# Nanobody variants against trafficking protein particle complex subunit 2-like

Target, trafficking protein particle complex subunit 2-like from Sternorrhyncha: MANRYYFVMVGREDNPLYQRGFSCKEANDNENKYYYEFIAHASLDLLDEQVWQTDHMYLKTIDKFNDMMVSAFVTPTGVKFLMVHDSKNEEGIKKFFTSVYELFIKYSLNPFYKINTPINSTYFDSKVNFLGRKFLTGN

Starting nanobody, numbered sequentially along the chain: EVQLQASGGGLVQAGGSLRLSCAASRSSSRILIMGWYRQAPGKQRELVASITYRRRALYPDSVKGRFAISRDNAENTVYLQMNSLKPEDTAVYYCNTFTSGGRLFWGQGTQVTVSS

Here is the predicted structure of the unmutated complex.
């Protein structure tokens, strides 16, 4: 049975920028979508302590909730990447975060993208989907 | 089980303000997230604001700077201050809670109508 991953990017002011699930289709969209979103949001209460404990952007697991874990990655500008998941694949998640960060940097250089606003790009979404298949699910 | 009682909706002119409140019944589980969602006819329910126990608020861009969420942890009550209202804000507004036990609870909703 494939592991579930729900990826979120949260802006500097805790504003949503992007979200996407991987192998979450078994779950009922309405109920499970909110469930993952709420787990990610609640984990932000724990984030500040973890950031102060390291200079690394990748924070590993910052929260556990039932059978789900939250892995985190915080950029120097304060954008937070969160993965709600039930896997043991921390290395894959770290590679995914790092690759998405590189993509995000390139996307942020676009003069038509307003910093700290939602990412509404089919190109970005297509690339994130590819990275999810490459590092998370292997599809 | 958490029961939610929302109030404060109504009819208001564009540019006006409303304050919604939602009281949650006492629960054996801690309420981690309290939030507001809205649904206009023919549209999907969308996030308006949500707030953690330590009061970290999350807003979509459509309402950021106009709406403010706050919570009273002692009263298990969440508030939504809505300023500079637009006709596009017309919807049924639902409060919700997410508990440490992993349960989601929704209120019955309150209508907000913004006339031009």
């Amino acid at each position: 049975m494939a592991n579930r991953y729900y990826f979120v990017m949260v802006g500097r002011e805790d504003n949503p920028l992007y979200q996407r699930g991987f192998s979450c289709k078994e779950a009922n969209d309405n109920e499970n979508k909110y469930y993952y979103e709420f787990i990610a949001h609640a984990s932000l209460d724990l984030l500040d302590e973890q950031v102060w404990q390291t200079d690394h952007m990748y924070l590993k697991t910052i929260d556990k909730f039932n059978d789900m874990m939250v892995s985190a990655f915080v950029t120097p500008t304060g954008v937070k990447f969160l993965m709600v998941h039930d896997s043991k694949n921390e290395e894959g998640i770290k590679k995914f975060f790092t690759s998405v960060y590189e993509l995000f940097i390139k996307y942020s250089l676009n003069p038509f993208y307003k910093i700290n606003t939602p990412i509404n790009s089919t190109y970005f979404d297509s690339k994130v989907n590819f990275l999810g298949r490459k590092f998370l699910t292997g599809n | 089980e958490v029961q939610l009682q929302a109030s404060g909706g109504g009819l208001v002119q564009a540019g006006g303000s409303l304050r919604l409140s939602c009281a949650a019944s006492r629960s054996s589980s801690r309420i981690l997230i309290m939030g507001w969602y809205r649904q206009a006819p023919g549209k999907q329910r969308e996030l308006v604001a949500s707030i953690t126990y330590r009061r970290r608020a999350l807003y979509p861009d459509s309402v950021k700077g106009r709406f403010a969420i706050s919570r009273d942890n002692a009263e298990n009550t969440v508030y939504l201050q809505m300023n500079s209202l637009k006709p596009e804000d017309t919807a049924v507004y639902y409060c919700n809670t997410f508990t440490s036990g992993g349960r989601l609870f929704w209120g019955q909703g309150t209508q907000v109508t913004v006339s031009s």

Every structure and binding effect described here was computed, not measured.

## 1. p.Ser50Gly

The binder's Ser50, in CDR2, hydrogen-bonded to target His41. With p.Ser50Gly, the predicted hold on the target loosened sharply, and no reliable pose emerged. Losing the hydroxyl probably cost that bond, and glycine may also have made the backbone too flexible.

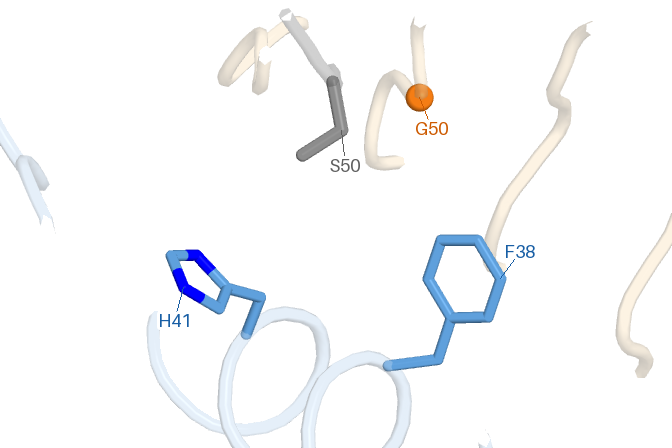
The p.Ser50Gly site, old side chain gray and new residue orange, with target Phe38 and His41 in blue. Only one of the repeated predictions is pictured each time, with dashes for its possible hydrogen bonds; the text goes by what most predictions agree on, which may be fewer bonds.

## 2. p.Tyr53Arg + p.Arg56Trp

In CDR2, Tyr53 grazed target Asp45. Binder Arg56 formed salt bridges with target Asp14 and Asp48, hydrogen-bonded to His41 and the Leu44 backbone, and lay against Leu44, near the like-charged Lys80. The pair was predicted to weaken binding greatly. The mutant could not be placed confidently, plausibly because tryptophan cannot pair with those two carboxylates.

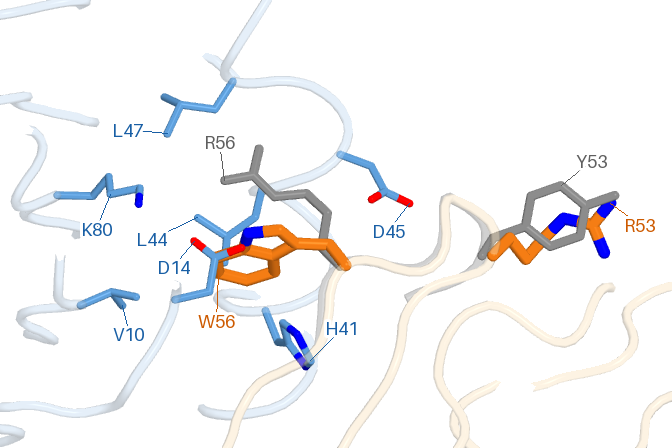
The p.Tyr53Arg + p.Arg56Trp mutant laid onto the template's pose, near target Asp14, Leu44 and Asp45.

## 3. p.Arg54Tyr + p.Gly102Leu

CDR2's Arg54 rested on target Asp45 and made two hydrogen bonds to it, while CDR3's Gly102 skimmed target Tyr35, Phe65 and Asn66. What these replacements did to modelled binding was weaken it. Tyr54 lost the bond to the Asp45 backbone. Leu102 settled on target Phe65 and Asn66, while binder Phe98 lost touch with Phe65. Either the lost charge or crowding in CDR3 could have been responsible.

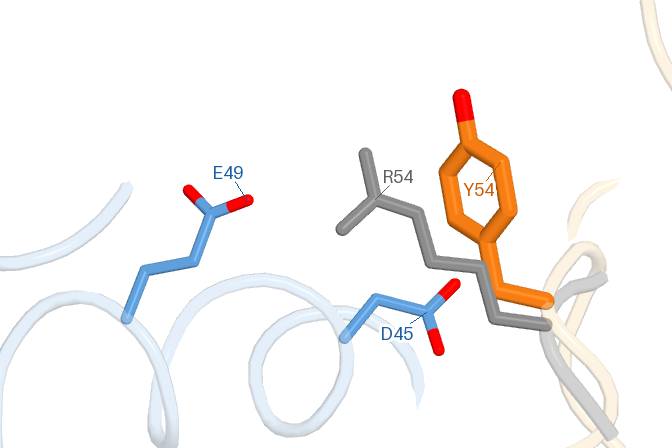
Replacement p.Arg54Tyr beside target Asp45 and Glu49.

## 4. p.Arg54Gln + p.Thr99Lys

Binder Arg54, on target Asp45, changed together with CDR3's Thr99, which scarcely reached target Phe65. The combination was a large predicted loss for binding and gave no trustworthy pose. Removing a positive charge beside an acidic patch may have hurt, though the lysine could also have contributed.

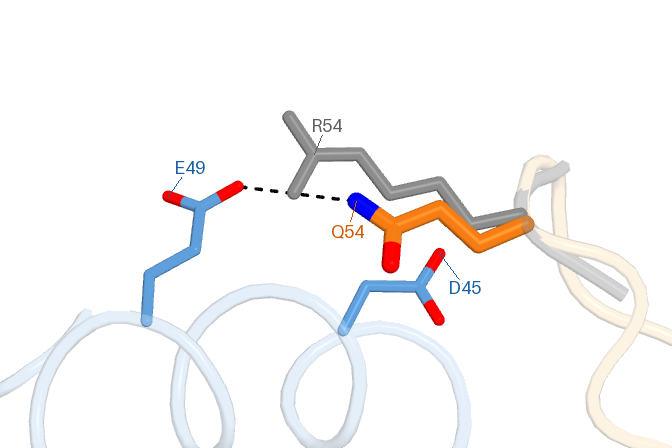
Replacement p.Arg54Gln with target Asp45 and Glu49.

## 5. p.Tyr59Leu

CDR2's Tyr59 only brushed the target loop at Asp14, Asn15 and Pro16. The prediction flagged p.Tyr59Leu as a possible large affinity loss. No dependable pose remained, which such faint contacts do not explain. Perhaps the ring supported the nanobody's own fold.

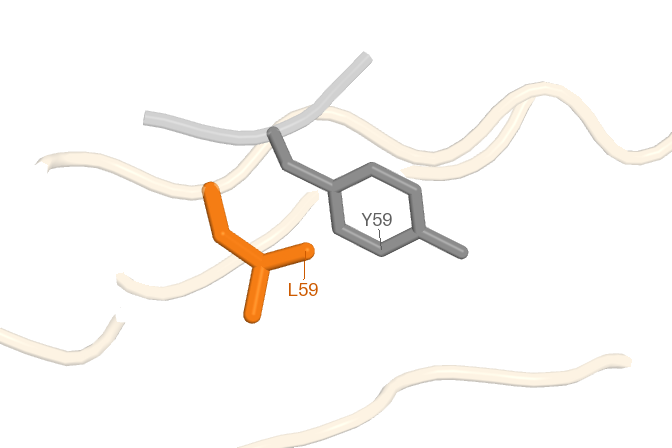
Replacement p.Tyr59Leu, with no target residue near enough to draw.

## 6. p.Arg56Thr + p.Leu104Phe

Binder Arg56 bridged target Asp14 and Asp48, and CDR3's Leu104 leaned on target Tyr34 and Phe38. With both replacements swapped in, the nanobody ended up a far weaker predicted binder. Its placement was uncertain. Short, neutral threonine presumably could not stand in for arginine, but the phenylalanine's share was unresolved.

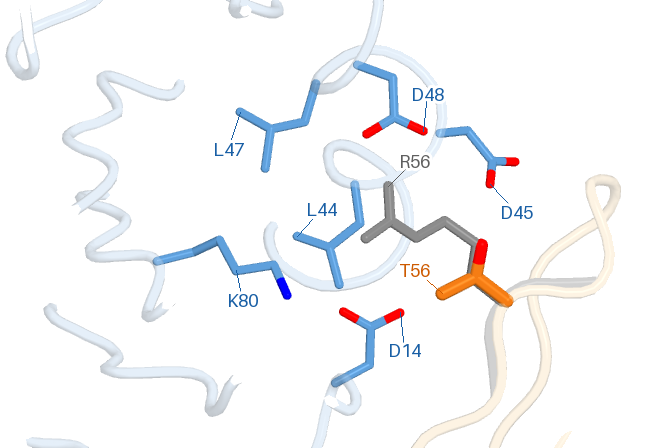
Replacement p.Arg56Thr laid onto the template's pose, near target Asp14, Leu44 and Asp48.

## 7. p.Ile33Val + p.Gly101Ser

CDR1's Ile33 sat against the target's helical Phe38, His41 and Ala42, while CDR3's Gly101 just reached target Asn66. With this pair, the computed hold tightened, and the mutant replaced the starting design as the template. Val33 kept Phe38 and Ala42, Ser101 stayed peripheral, and binder Asn96 gained contact with Phe38. The smaller valine may have let the helix sit closer, although neither replacement was tested alone.

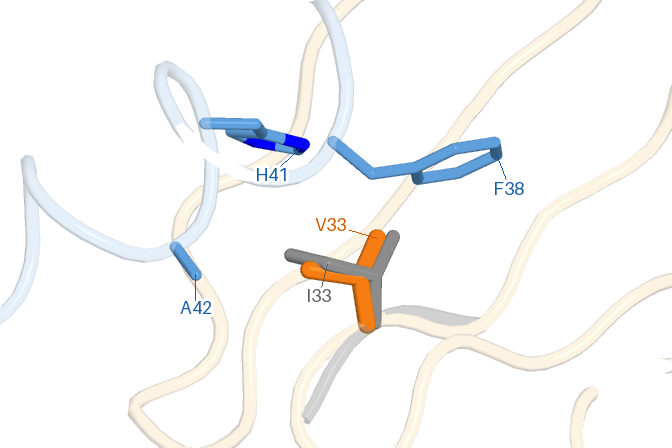
Replacement p.Ile33Val against target Phe38, His41 and Ala42.

## 8. p.Arg56Ile + p.Leu104Val

In the new template, Arg56 still paired with target Asp14 and Asp48, and binder Leu104 touched target Phe38. In the screen, these replacements were predicted to weaken binding severely. No convincing pose was found. Isoleucine cannot form salt bridges, and valine may have fallen short of Phe38.

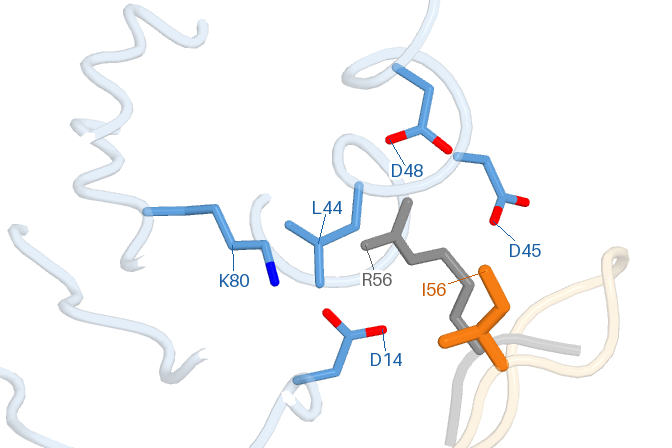
Replacement p.Arg56Ile overlaid on the template's pose, with target Asp14, Leu44 and Asp48.

## 9. p.Arg56Val + p.Phe98Trp

The binder's salt-bridging Arg56 changed alongside CDR3's Phe98, which nestled among target Tyr35, Phe38, Ile39 and Phe65. Their computed effect was to weaken binding drastically. The complex had no reliable arrangement, so lost charge pairing and an overfilled hydrophobic site both remained plausible causes.

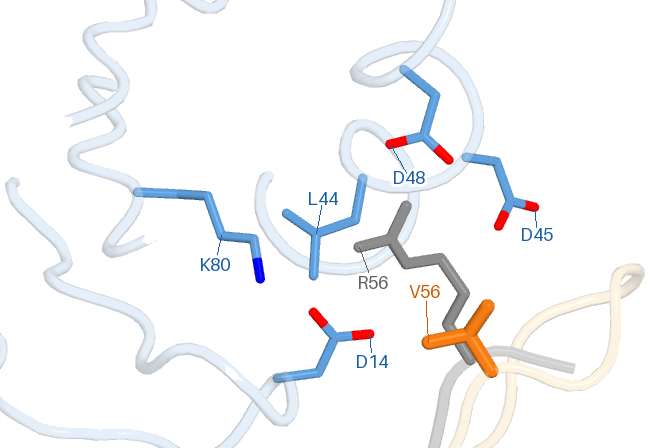
Replacement p.Arg56Val on the template's pose, near target Asp14, Asp48 and Lys80.

## 10. p.Arg54Lys + p.Leu58Thr

Within CDR2, Arg54 engaged target Asp45 and Leu58 lay on target His41. The pair was a predicted gain for binding and was carried forward. Lys54 retained the Asp45 contacts and added a salt bridge to target Glu49. Thr58 kept His41 and hydrogen-bonded to the target's Asp14 backbone, which a leucine side chain cannot do. Either polar contact could have helped, as could new packing of binder Val33 and Phe98 on target His41 and Ala42, respectively.

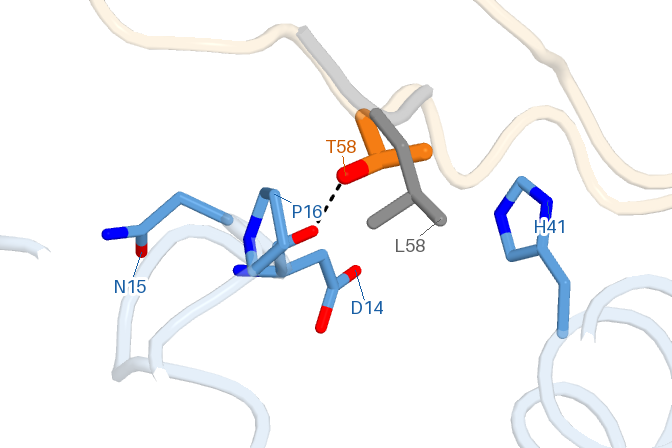
Replacement p.Leu58Thr beside target Asp14, Asn15, Pro16 and His41.

## 11. p.Thr52Val + p.Lys54Asp

CDR2's Thr52 touched target His41 and hydrogen-bonded to Asp45, while binder Lys54 engaged target Asp45 and Glu49. This mutant was flagged for a possible steep drop in predicted affinity. It lacked a credible pose, probably because valine removed a bonding hydroxyl while aspartate faced two like charges.

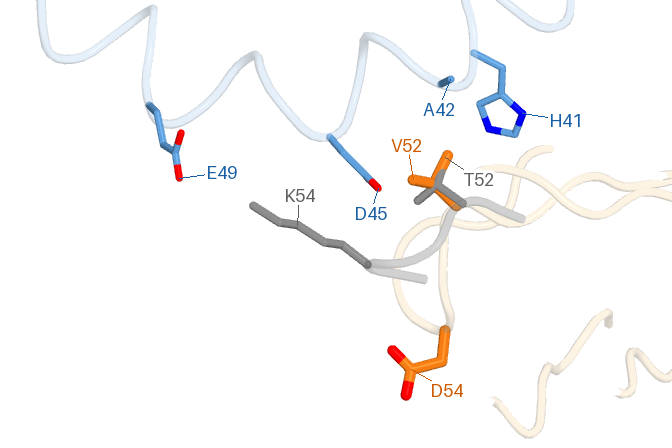
The p.Thr52Val + p.Lys54Asp mutant on the template's pose, with target His41, Asp45 and Glu49.

## 12. p.Arg56Ile + p.Ser101Arg

Binder Arg56 held target Asp14, Leu44 and Asp48, whereas CDR3's Ser101 merely skirted target Asn66. Swapping in both left a weaker predicted binder than the template. Ile56 still lay against Asp14 and Leu44, but both salt bridges and the bond to the Leu44 backbone were gone. Arg101 added no contact. Packing alone apparently could not replace the polar network of Arg56.

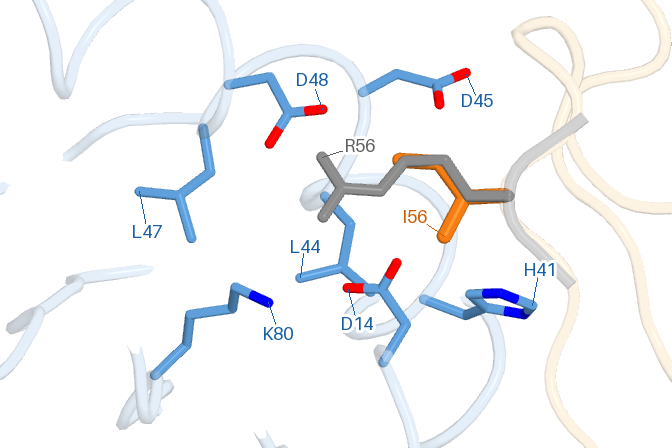
Replacement p.Arg56Ile among target Asp14, His41, Leu44 and Asp48.

## 13. p.Phe98Leu

Binder Phe98 now contacted target Tyr35, Phe38, Ile39, Ala42 and Phe65. With p.Phe98Leu, the modelled grip tightened, and this mutant became the template. Leucine kept all those partners except Ala42. New hydrogen bonds joined binder Tyr37 to target Glu37 and the binder's Gly102 backbone to target Asn66. A smaller hydrophobic side chain likely allowed the surrounding surfaces to fit better.

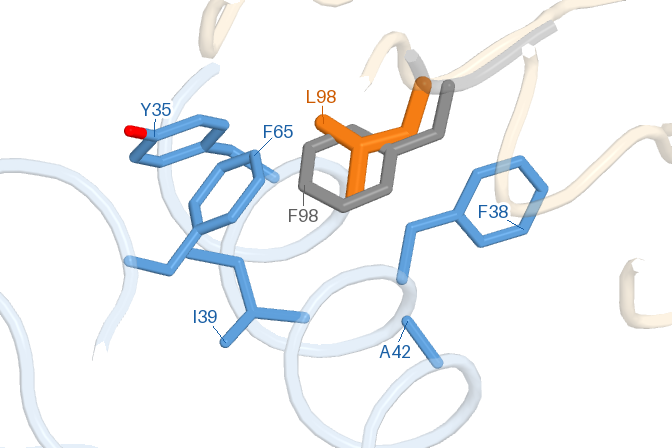
Replacement p.Phe98Leu among target Tyr35, Phe38, Ile39, Ala42 and Phe65.

## 14. p.Lys54Asp + p.Arg56Thr

In this template, Lys54 held target Asp45 but no longer Glu49, and binder Arg56 kept both salt bridges. The two replacements were predicted to weaken binding heavily. No pose was secure, consistent with stripping two positive charges from CDR2 and presenting a negative one to an acidic surface.

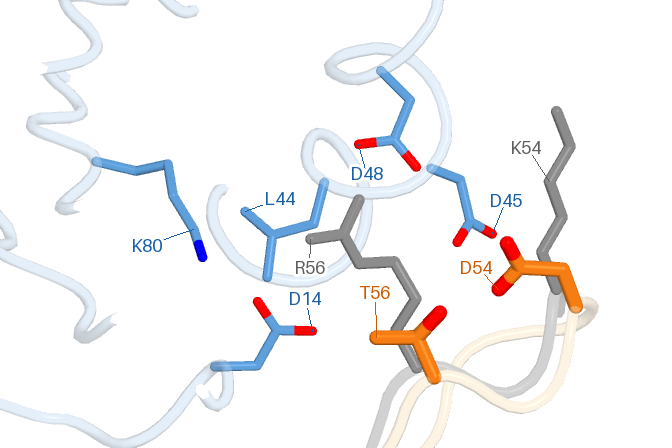
The p.Lys54Asp + p.Arg56Thr mutant on the template's pose, near target Asp14, Asp45 and Asp48.

## 15. p.Lys54Arg

Binder Lys54 rested on target Asp45 and made two hydrogen bonds to it. What p.Lys54Arg did to predicted binding was leave it about the same, so lysine stayed. Arginine lost the bond to the Asp45 backbone, suggesting that this bond mattered less than the shared positive charge.

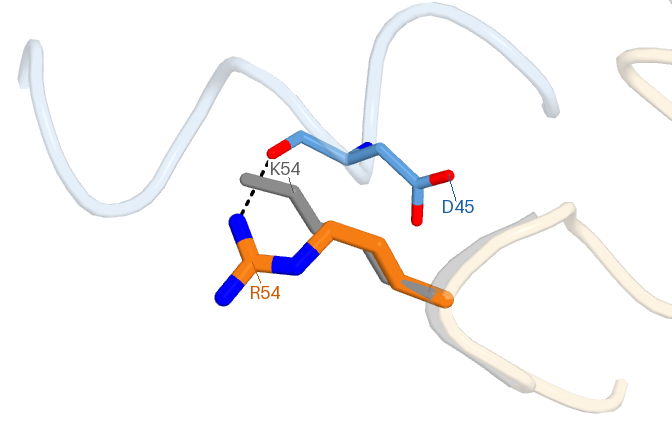
Replacement p.Lys54Arg beside target Asp45.

## The best design and what the target favored

Mutant 13, carrying p.Ile33Val + p.Arg54Lys + p.Leu58Thr + p.Phe98Leu + p.Gly101Ser, ranked best. Its interface was confidently modelled, and its predicted binding was far better than the starting design's.

Final sequence: EVQLQASGGGLVQAGGSLRLSCAASRSSSRILVMGWYRQAPGKQRELVASITYKRRATYPDSVKGRFAISRDNAENTVYLQMNSLKPEDTAVYYCNTLTSSGRLFWGQGTQVTVSS

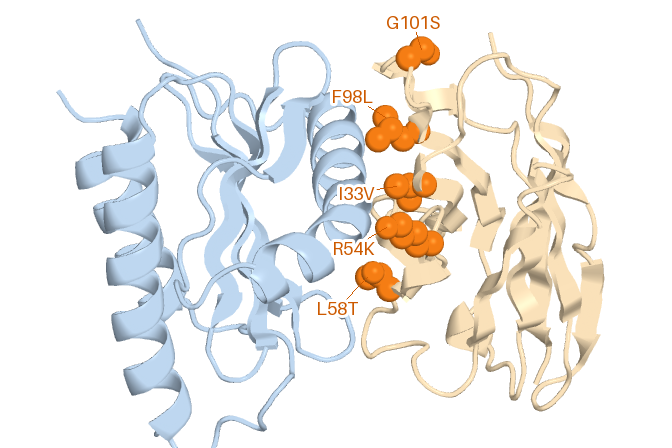
The whole final complex, target pale blue and binder pale orange, with side chains that differ from the start as orange spheres.

The predictions favored a polar, positively charged CDR2 facing the target's Asp14, Asp45 and Asp48. On the binder, that meant arginine at 56, lysine or arginine at 54, and small hydroxyl side chains at 50, 52 and 58. Against the target's hydrophobic patch around Phe38, they favored modest aliphatic residues: leucine at binder position 98 and, on evidence from paired replacements only, valine at 33 and leucine at 104.

Every mutant lacking Arg56 or a positive charge at 54 fared worse, though each carried two replacements. The predictions also argued against glycine at binder position 50, leucine in place of Tyr59 and, more tentatively, extra bulk in CDR3.